Q: What chemical problem does this site pose?

A: The target, a ubiquitin-like domain-containing protein from Eubacteriales, presents a helix and a neighbouring strand where nonpolar side chains lie among charged and polar ones. A binder has to cover the greasy parts without leaving buried polar groups short of partners. The structures and binding effects discussed here are all computed, and none is measured.

Q: The target sequence is MNRERAVIYFTMRLKNGKKREVDLDVPLTITANELVVGLNSAYHLGINTEDIKHCFLKAENPIALLRGNKTLADYKVMNGTRITFVEGEQ

The starting design, a 67-residue minibinder, is QQQEEEEEARRLRIYELFWLLRQIFASPGKPDSYVTLEQFEEFVRQNGGDPFKGFKAAVDFVAKQNQ

In silico complex, binder last:
């Protein structure tokens, strides 16, 4: 079902002052924890996923802290949602 | 019957996580390193049949091969 997926904008603000942005086509049926784990590994974000209860990503459009076992659909993530990681904030 | 529905739901979770892995690592500009569905299912089996733990192991494996 096509509306079960969204293109989101993933923005990374890294300690070396670098900023990376990628577009990701993600299923809305995945959980925040799954997204965090996947992005952490792919982009080497340095998130301690052994302590998953404290892991999160910031969302805009709508504004939310994506965490836990709620799905992206539960957070109302949609096409154009911006998801941001800022190194050093976790 | 209920167990068949639960197993179908588990298989759907595995396919959803496999799709997510493919989307994250198969985006334009990335190397063509990826995990087949069979390999992903093996990661799940090796992690006690837990789709999330298998997913974590699989994405860590792909990330290491892509550096």
């Amino acid at each position: 079902m096509n509306r079960e997926r969204a293109v989101i904008y993933f923005t990374m603000r890294l300690k070396n002052g670098k900023k990376r942005e990628v577009d990701l086509d993600v299923p809305l049926t995945i959980t925040a924890n799954e997204l965090v784990v996947g992005l952490n590994s792919a982009y080497h974000l340095g998130i301690n996923t052994e302590d998953i209860k404290h892991c999160f990503l910031k969302a805009e459009n709508p504004i939310a802290l994506l965490r836990g076992n709620k799905t992206l659909a539960d957070y109302k993530v949609m096409n154009g949602t911006r998801i941001t990681f800022v190194e050093g904030e976790q | 019957q209920q167990q068949e529905e639960e197993e179908e739901a588990r298989r759907l979770r595995i396919y959803e996580l496999f799709w997510l892995l493919r989307q994250i690592f198969a985006s334009p500009g990335k190397p063509d390193s990826y995990v087949t569905l069979e390999q992903f299912e093996e990661f799940v089996r090796q992690n006690g049949g837990d789709p999330f733990k298998g997913f974590k192991a699989a994405v860590d494996f792909v990330a290491k091969q892509n550096q």

Each round mutates the template, meaning the best binder so far. What does alanine in place of Val59 do?

A: Val59, in the binder's third helix, rests against the target's Gly38 and Ser41. The mutant ranks about the same, so the template stays. Alanine only grazes Ser41, while the binder's Phe25 gains contact with that serine, which may offset the loss.

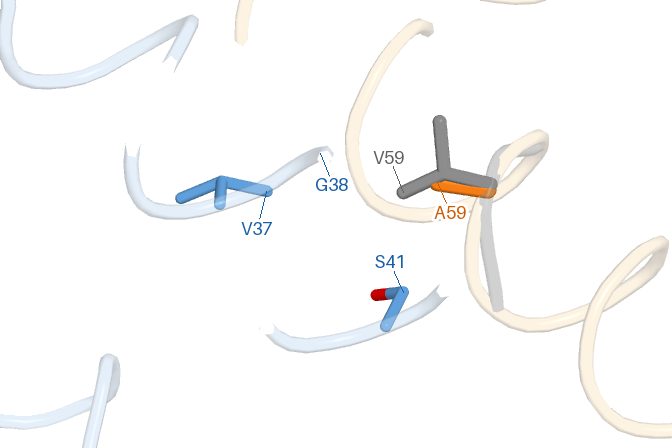
Alanine in place of Val59 near target Val37, Gly38 and Ser41, with the old side chain gray, the new one orange and target residues blue. The close-ups each come from a single predicted structure, whose polar contacts are dashed; the discussion ignores those that don't recur across predictions.

Q: What about methionine in place of Phe25?

A: This ring, in the first helix, lies against the target's Ala42. The mutant is less likely to bind, by the model, and is dropped. Its position on the target is uncertain, but a flat, rigid ring plausibly covers the small alanine better than a flexible chain does.

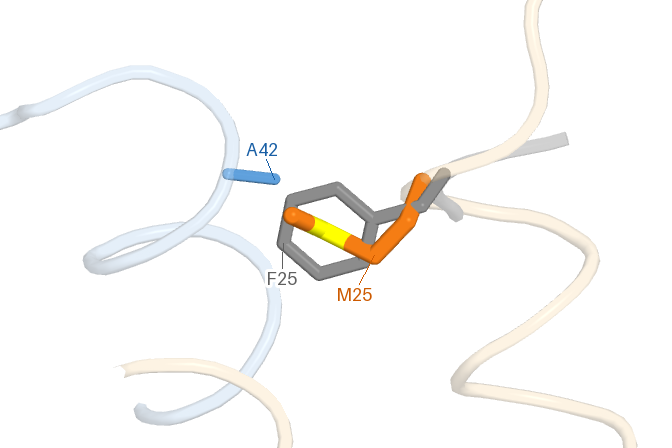
Methionine in place of Phe25, beside target Ala42.

Q: And lysine in place of Leu17?

A: Leu17, also in the first helix, leans on the target's Glu34. Lysine is expected to reduce affinity sharply, so leucine stays. No reliable complex emerges. Although pairing lysine with glutamate looks attractive, this position probably needs nonpolar bulk more than a charge.

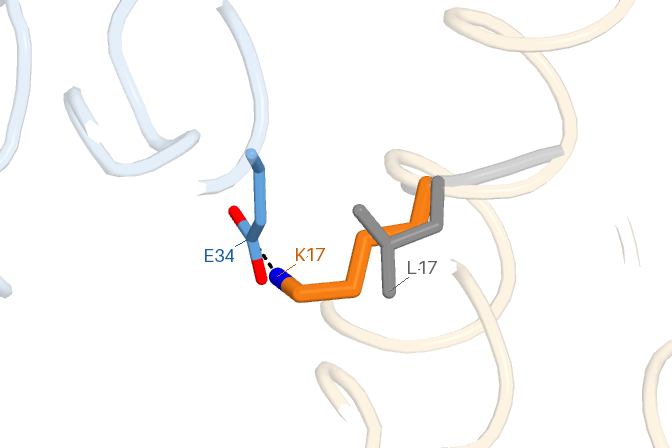
Lysine in place of Leu17, beside target Glu34.

Q: How does alanine in place of Leu20 fare?

A: From the first helix, Leu20 reaches the target's Val26, Pro27, Ile30 and Glu34. The mutant ranks worse and is set aside. The model cannot place it with confidence; a methyl group likely leaves this largely hydrophobic patch underfilled.

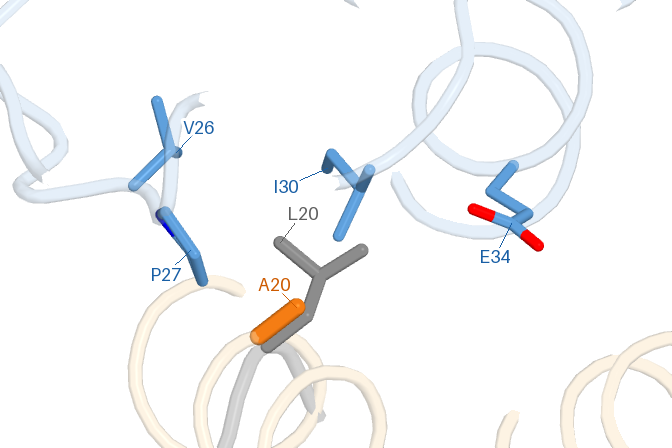
Alanine in place of Leu20, with target Val26, Pro27, Ile30 and Glu34.

Q: What happens with methionine in place of Phe55?

A: Phe55, in the third helix, covers the target's Glu34, Val37 and Gly38. Methionine is strongly disfavored by the calculation, and the ring is retained. The mutant has no dependable binding geometry. Glycine, lacking a side chain, leaves a shallow hollow on a helix that an aromatic face may suit particularly well.

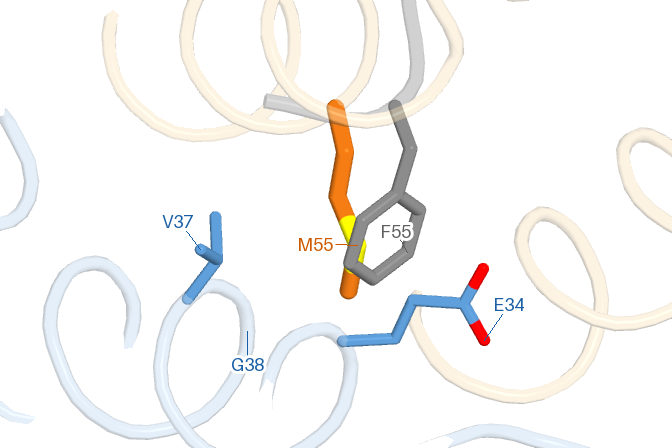
Methionine in place of Phe55, with target Glu34, Val37 and Gly38.

Q: What comes of asparagine in place of Asp60?

A: This third-helix aspartate hydrogen-bonds to the target's Ser41. Predicted affinity is essentially unchanged, and the template keeps aspartate. Asparagine preserves the bond, suggesting that the serine's partner need not be charged.

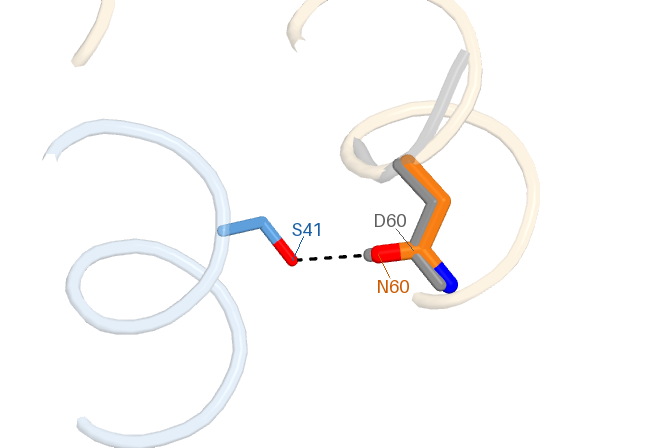
Asparagine in place of Asp60, beside target Ser41.

Q: And histidine in place of Gln23?

A: Gln23, in the first helix, sits against Asp25 on the target's strand. The mutant is predicted to bind far more weakly and is discarded. With no trustworthy structure, the cause is unclear, though a stiff ring may not fit where a slender glutamine does.

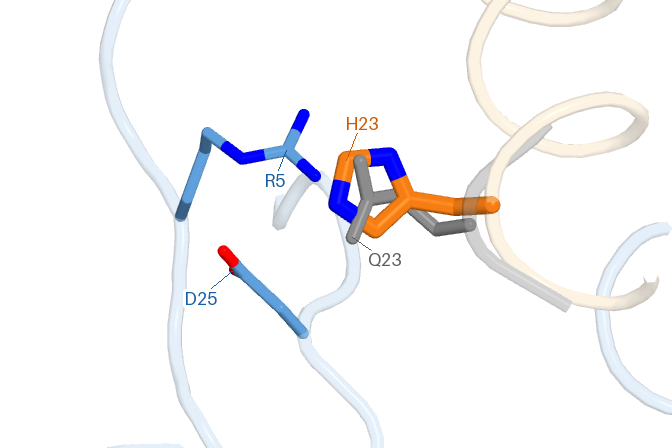
Histidine in place of Gln23, with target Arg5 and Asp25.

Q: What does valine in place of Phe52 do?

A: Phe52, in the third helix, contacts the target's Asn33, Glu34 and Val37. Valine ranks far worse and is not adopted. The prediction settles on no clear arrangement. Valine may give up the ring's reach while offering the polar neighbours nothing in return.

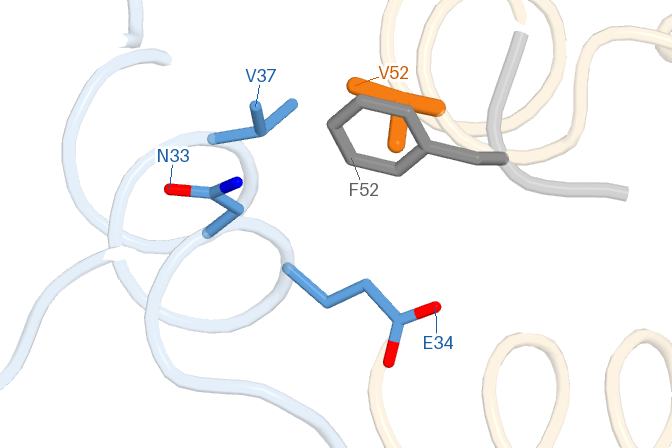
Valine in place of Phe52, with target Asn33, Glu34 and Val37.

Q: How about asparagine in place of Arg13?

A: Arg13, in the first helix, forms a salt bridge with the target's Glu34. By the model, the mutant is much less likely to bind, so arginine remains. Its docking is unresolved, but a short, neutral asparagine presumably cannot replace that long, charged link.

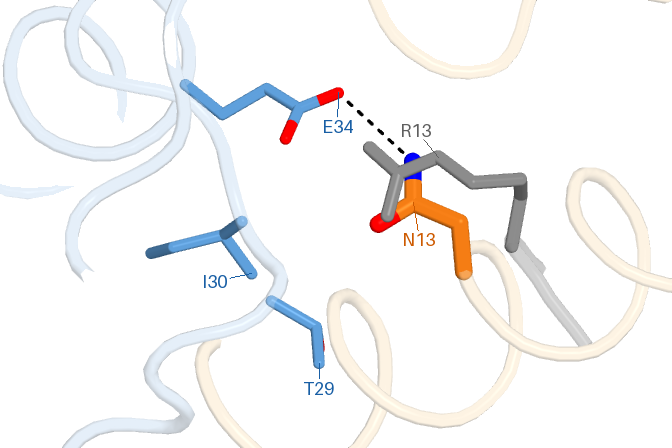
Asparagine in place of Arg13, with target Thr29, Ile30 and Glu34.

Q: And serine in place of Ile24?

A: This first-helix isoleucine nestles against the target's Gly38 and Leu39. Serine is expected to reduce affinity greatly and is rejected. No convincing complex forms in the model, probably because a small polar side chain cannot fill this nonpolar space.

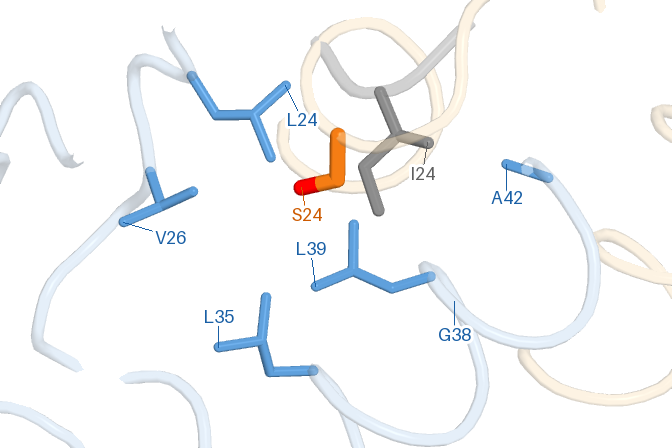
Serine in place of Ile24, overlaid on the template's pose, with target Gly38, Leu39 and Ala42.

Q: What about serine in place of Phe52?

A: The template's ring still lies along the target's Asn33, Glu34 and Val37. This mutant is predicted to bind more tightly and becomes the template. Ser52 touches Glu34 and hydrogen-bonds to it. Elsewhere, the binder's Glu16 gains contact with target Pro27, and its Phe55 loses target Val37. Since valine fares badly here, the benefit probably comes from the hydroxyl and not simply from smaller size.

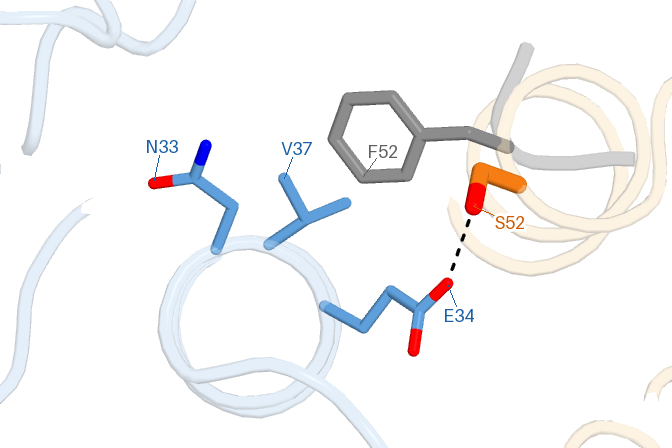
Serine in place of Phe52, with target Asn33, Glu34 and Val37.

Q: With Ser52 carried forward, what does valine in place of Ile24 do?

A: Ile24 is the binder's contact with target Gly38 and Leu39. Valine is heavily disfavored by the calculation, so isoleucine stays. The mutant cannot be placed reliably. Valine is nonpolar and just one carbon smaller, so together with the serine result this suggests a need for isoleucine's full reach.

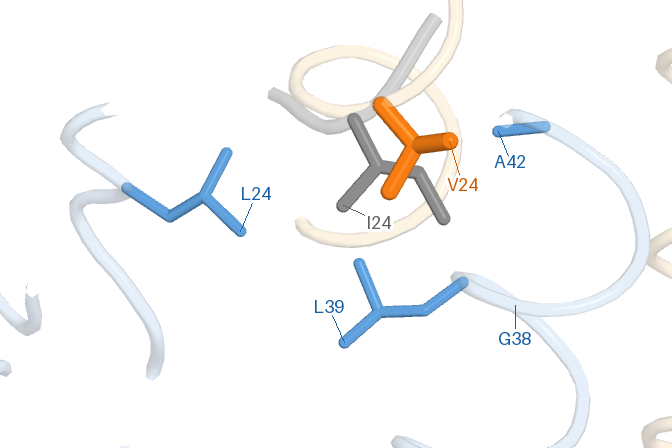
Valine in place of Ile24, overlaid on the template's pose, with target Gly38, Leu39 and Ala42.

Q: And methionine in place of Leu20?

A: In this template, Leu20 meets the target's Val26, Pro27 and Ile30. The mutant ranks far worse and is abandoned. Methionine touches the same residues, while the binder's Ile24 loses target Leu39 and its Val59 gains target Val37. Those shifts do not clearly explain so large a drop. With alanine also disfavored, leucine's particular size and shape seem to matter.

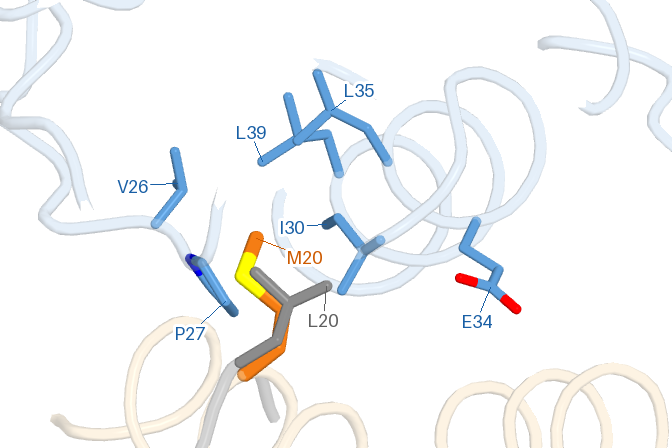
Methionine in place of Leu20, with target Val26, Pro27, Ile30 and Leu39.

Q: How does aspartate in place of Glu16 fare?

A: Glu16, in the first helix, touches the target's Pro27 and hydrogen-bonds to its Thr29. Aspartate is expected to enhance affinity and enters the template. It keeps both interactions, while the binder's Leu12 gains target Met1 and its Phe55 regains target Val37. The shorter side chain may hold the same bond with less lost flexibility and let the helix sit closer.

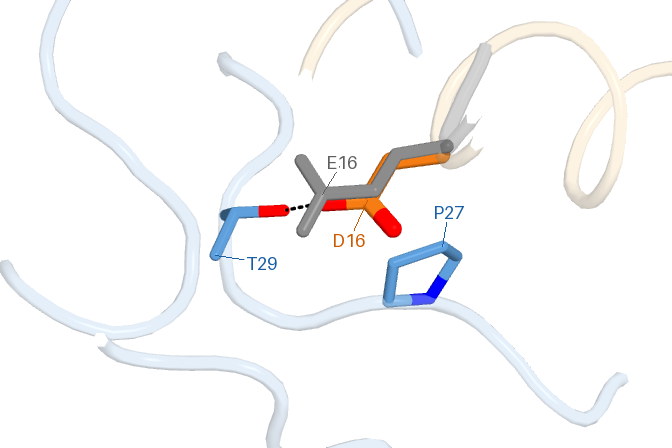
Aspartate in place of Glu16, with target Pro27 and Thr29.

Q: What happens with alanine in place of Pro28?

A: Pro28, at the end of the first helix, has no lasting contact with the target. The calculation favors the mutant, which becomes the template. Ala28 rests on the target's Ala42 and Tyr43, and its backbone hydrogen-bonds to Tyr43. The binder's Ser27 now bonds to Tyr43 through both backbone and side chain, and its Asp16 gains a salt bridge with target Arg3. Proline lacks an amide hydrogen and restricts the backbone, so replacing it probably lets this helix end engage the tyrosine.

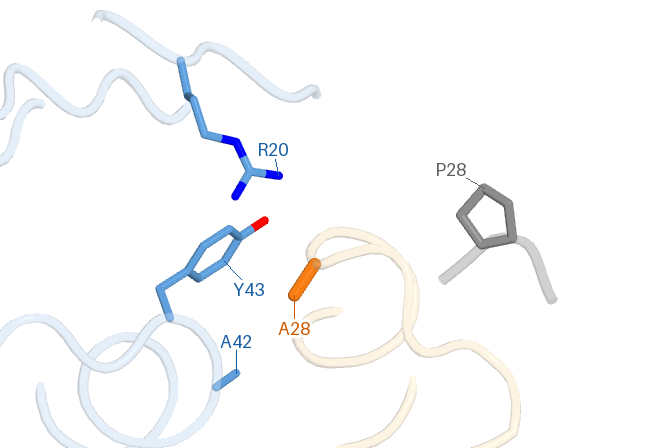
Alanine in place of Pro28, with the old binder overlaid on the new pose, near target Arg20, Ala42 and Tyr43.

Q: And leucine in place of Lys30?

A: In the current template, this loop lysine hydrogen-bonds to the target's His44 and to the backbone of its Ala42. The mutant is about as likely to bind, by the model, and lysine stays. Leucine loses both bonds and merely brushes Ala42. Such bonds may add little at an edge where water competes for them.

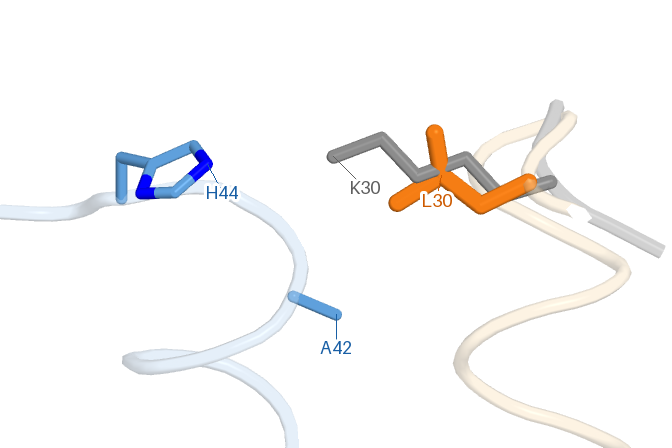
Leucine in place of Lys30, with target Ala42 and His44.

Q: What about arginine in place of Leu12?

A: Leu12, in the first helix, lies against the target's Met1 and Arg3. The ranking hardly moves, so the template is unchanged. Arginine makes no persistent contact, which suggests that this peripheral packing contributes little.

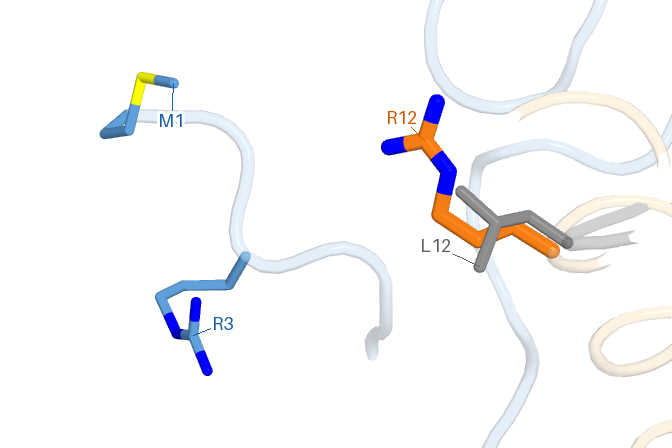
Arginine in place of Leu12, with target Met1 and Arg3.

Q: Which design is best overall?

A: The one with serine in place of Phe52, aspartate in place of Glu16 and alanine in place of Pro28. It ranks far better than the start, and its interface is predicted with confidence.

Its sequence is QQQEEEEEARRLRIYDLFWLLRQIFASAGKPDSYVTLEQFEEFVRQNGGDPSKGFKAAVDFVAKQNQ

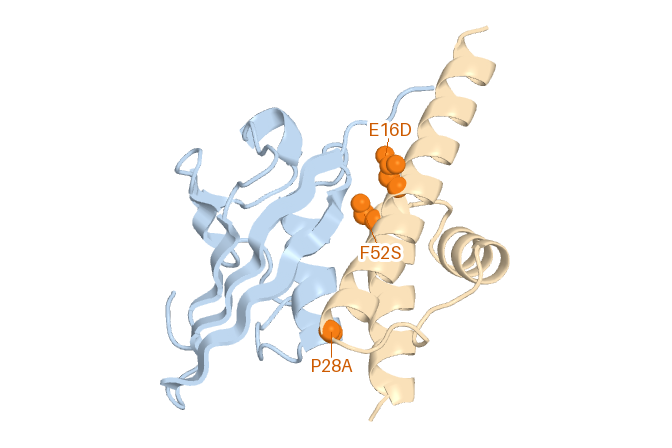
The final complex, with the target pale blue, the binder pale orange and side chains that differ from the start as orange spheres.

Q: What does this target want from a binder?

A: The predictions favor a closely fitted nonpolar core: binder Leu20 on target Val26, Pro27 and Ile30, binder Ile24 on target Gly38 and Leu39, and binder Leu17 against target Ile30 and Glu34. They also favor aromatic rings, with binder Phe25 over target Ala42 and binder Phe55 over target Val37 and Gly38.

Around that core, the favored polar partners are binder Arg13 and Ser52 for target Glu34, the short binder Asp16 for target Thr29 and Arg3, and binder Gln23 beside target Asp25. Alanine at binder position 28 appears to free the backbone to bond with target Tyr43.

The predictions argue against shrinking the core residues, substituting methionine at binder positions 20, 25 or 55, and placing asparagine at 13, lysine at 17, histidine at 23, proline at 28 or valine at 52. Binder positions 12, 30, 59 and 60 each tolerate the one mutation tried, so they look like the places with the most freedom.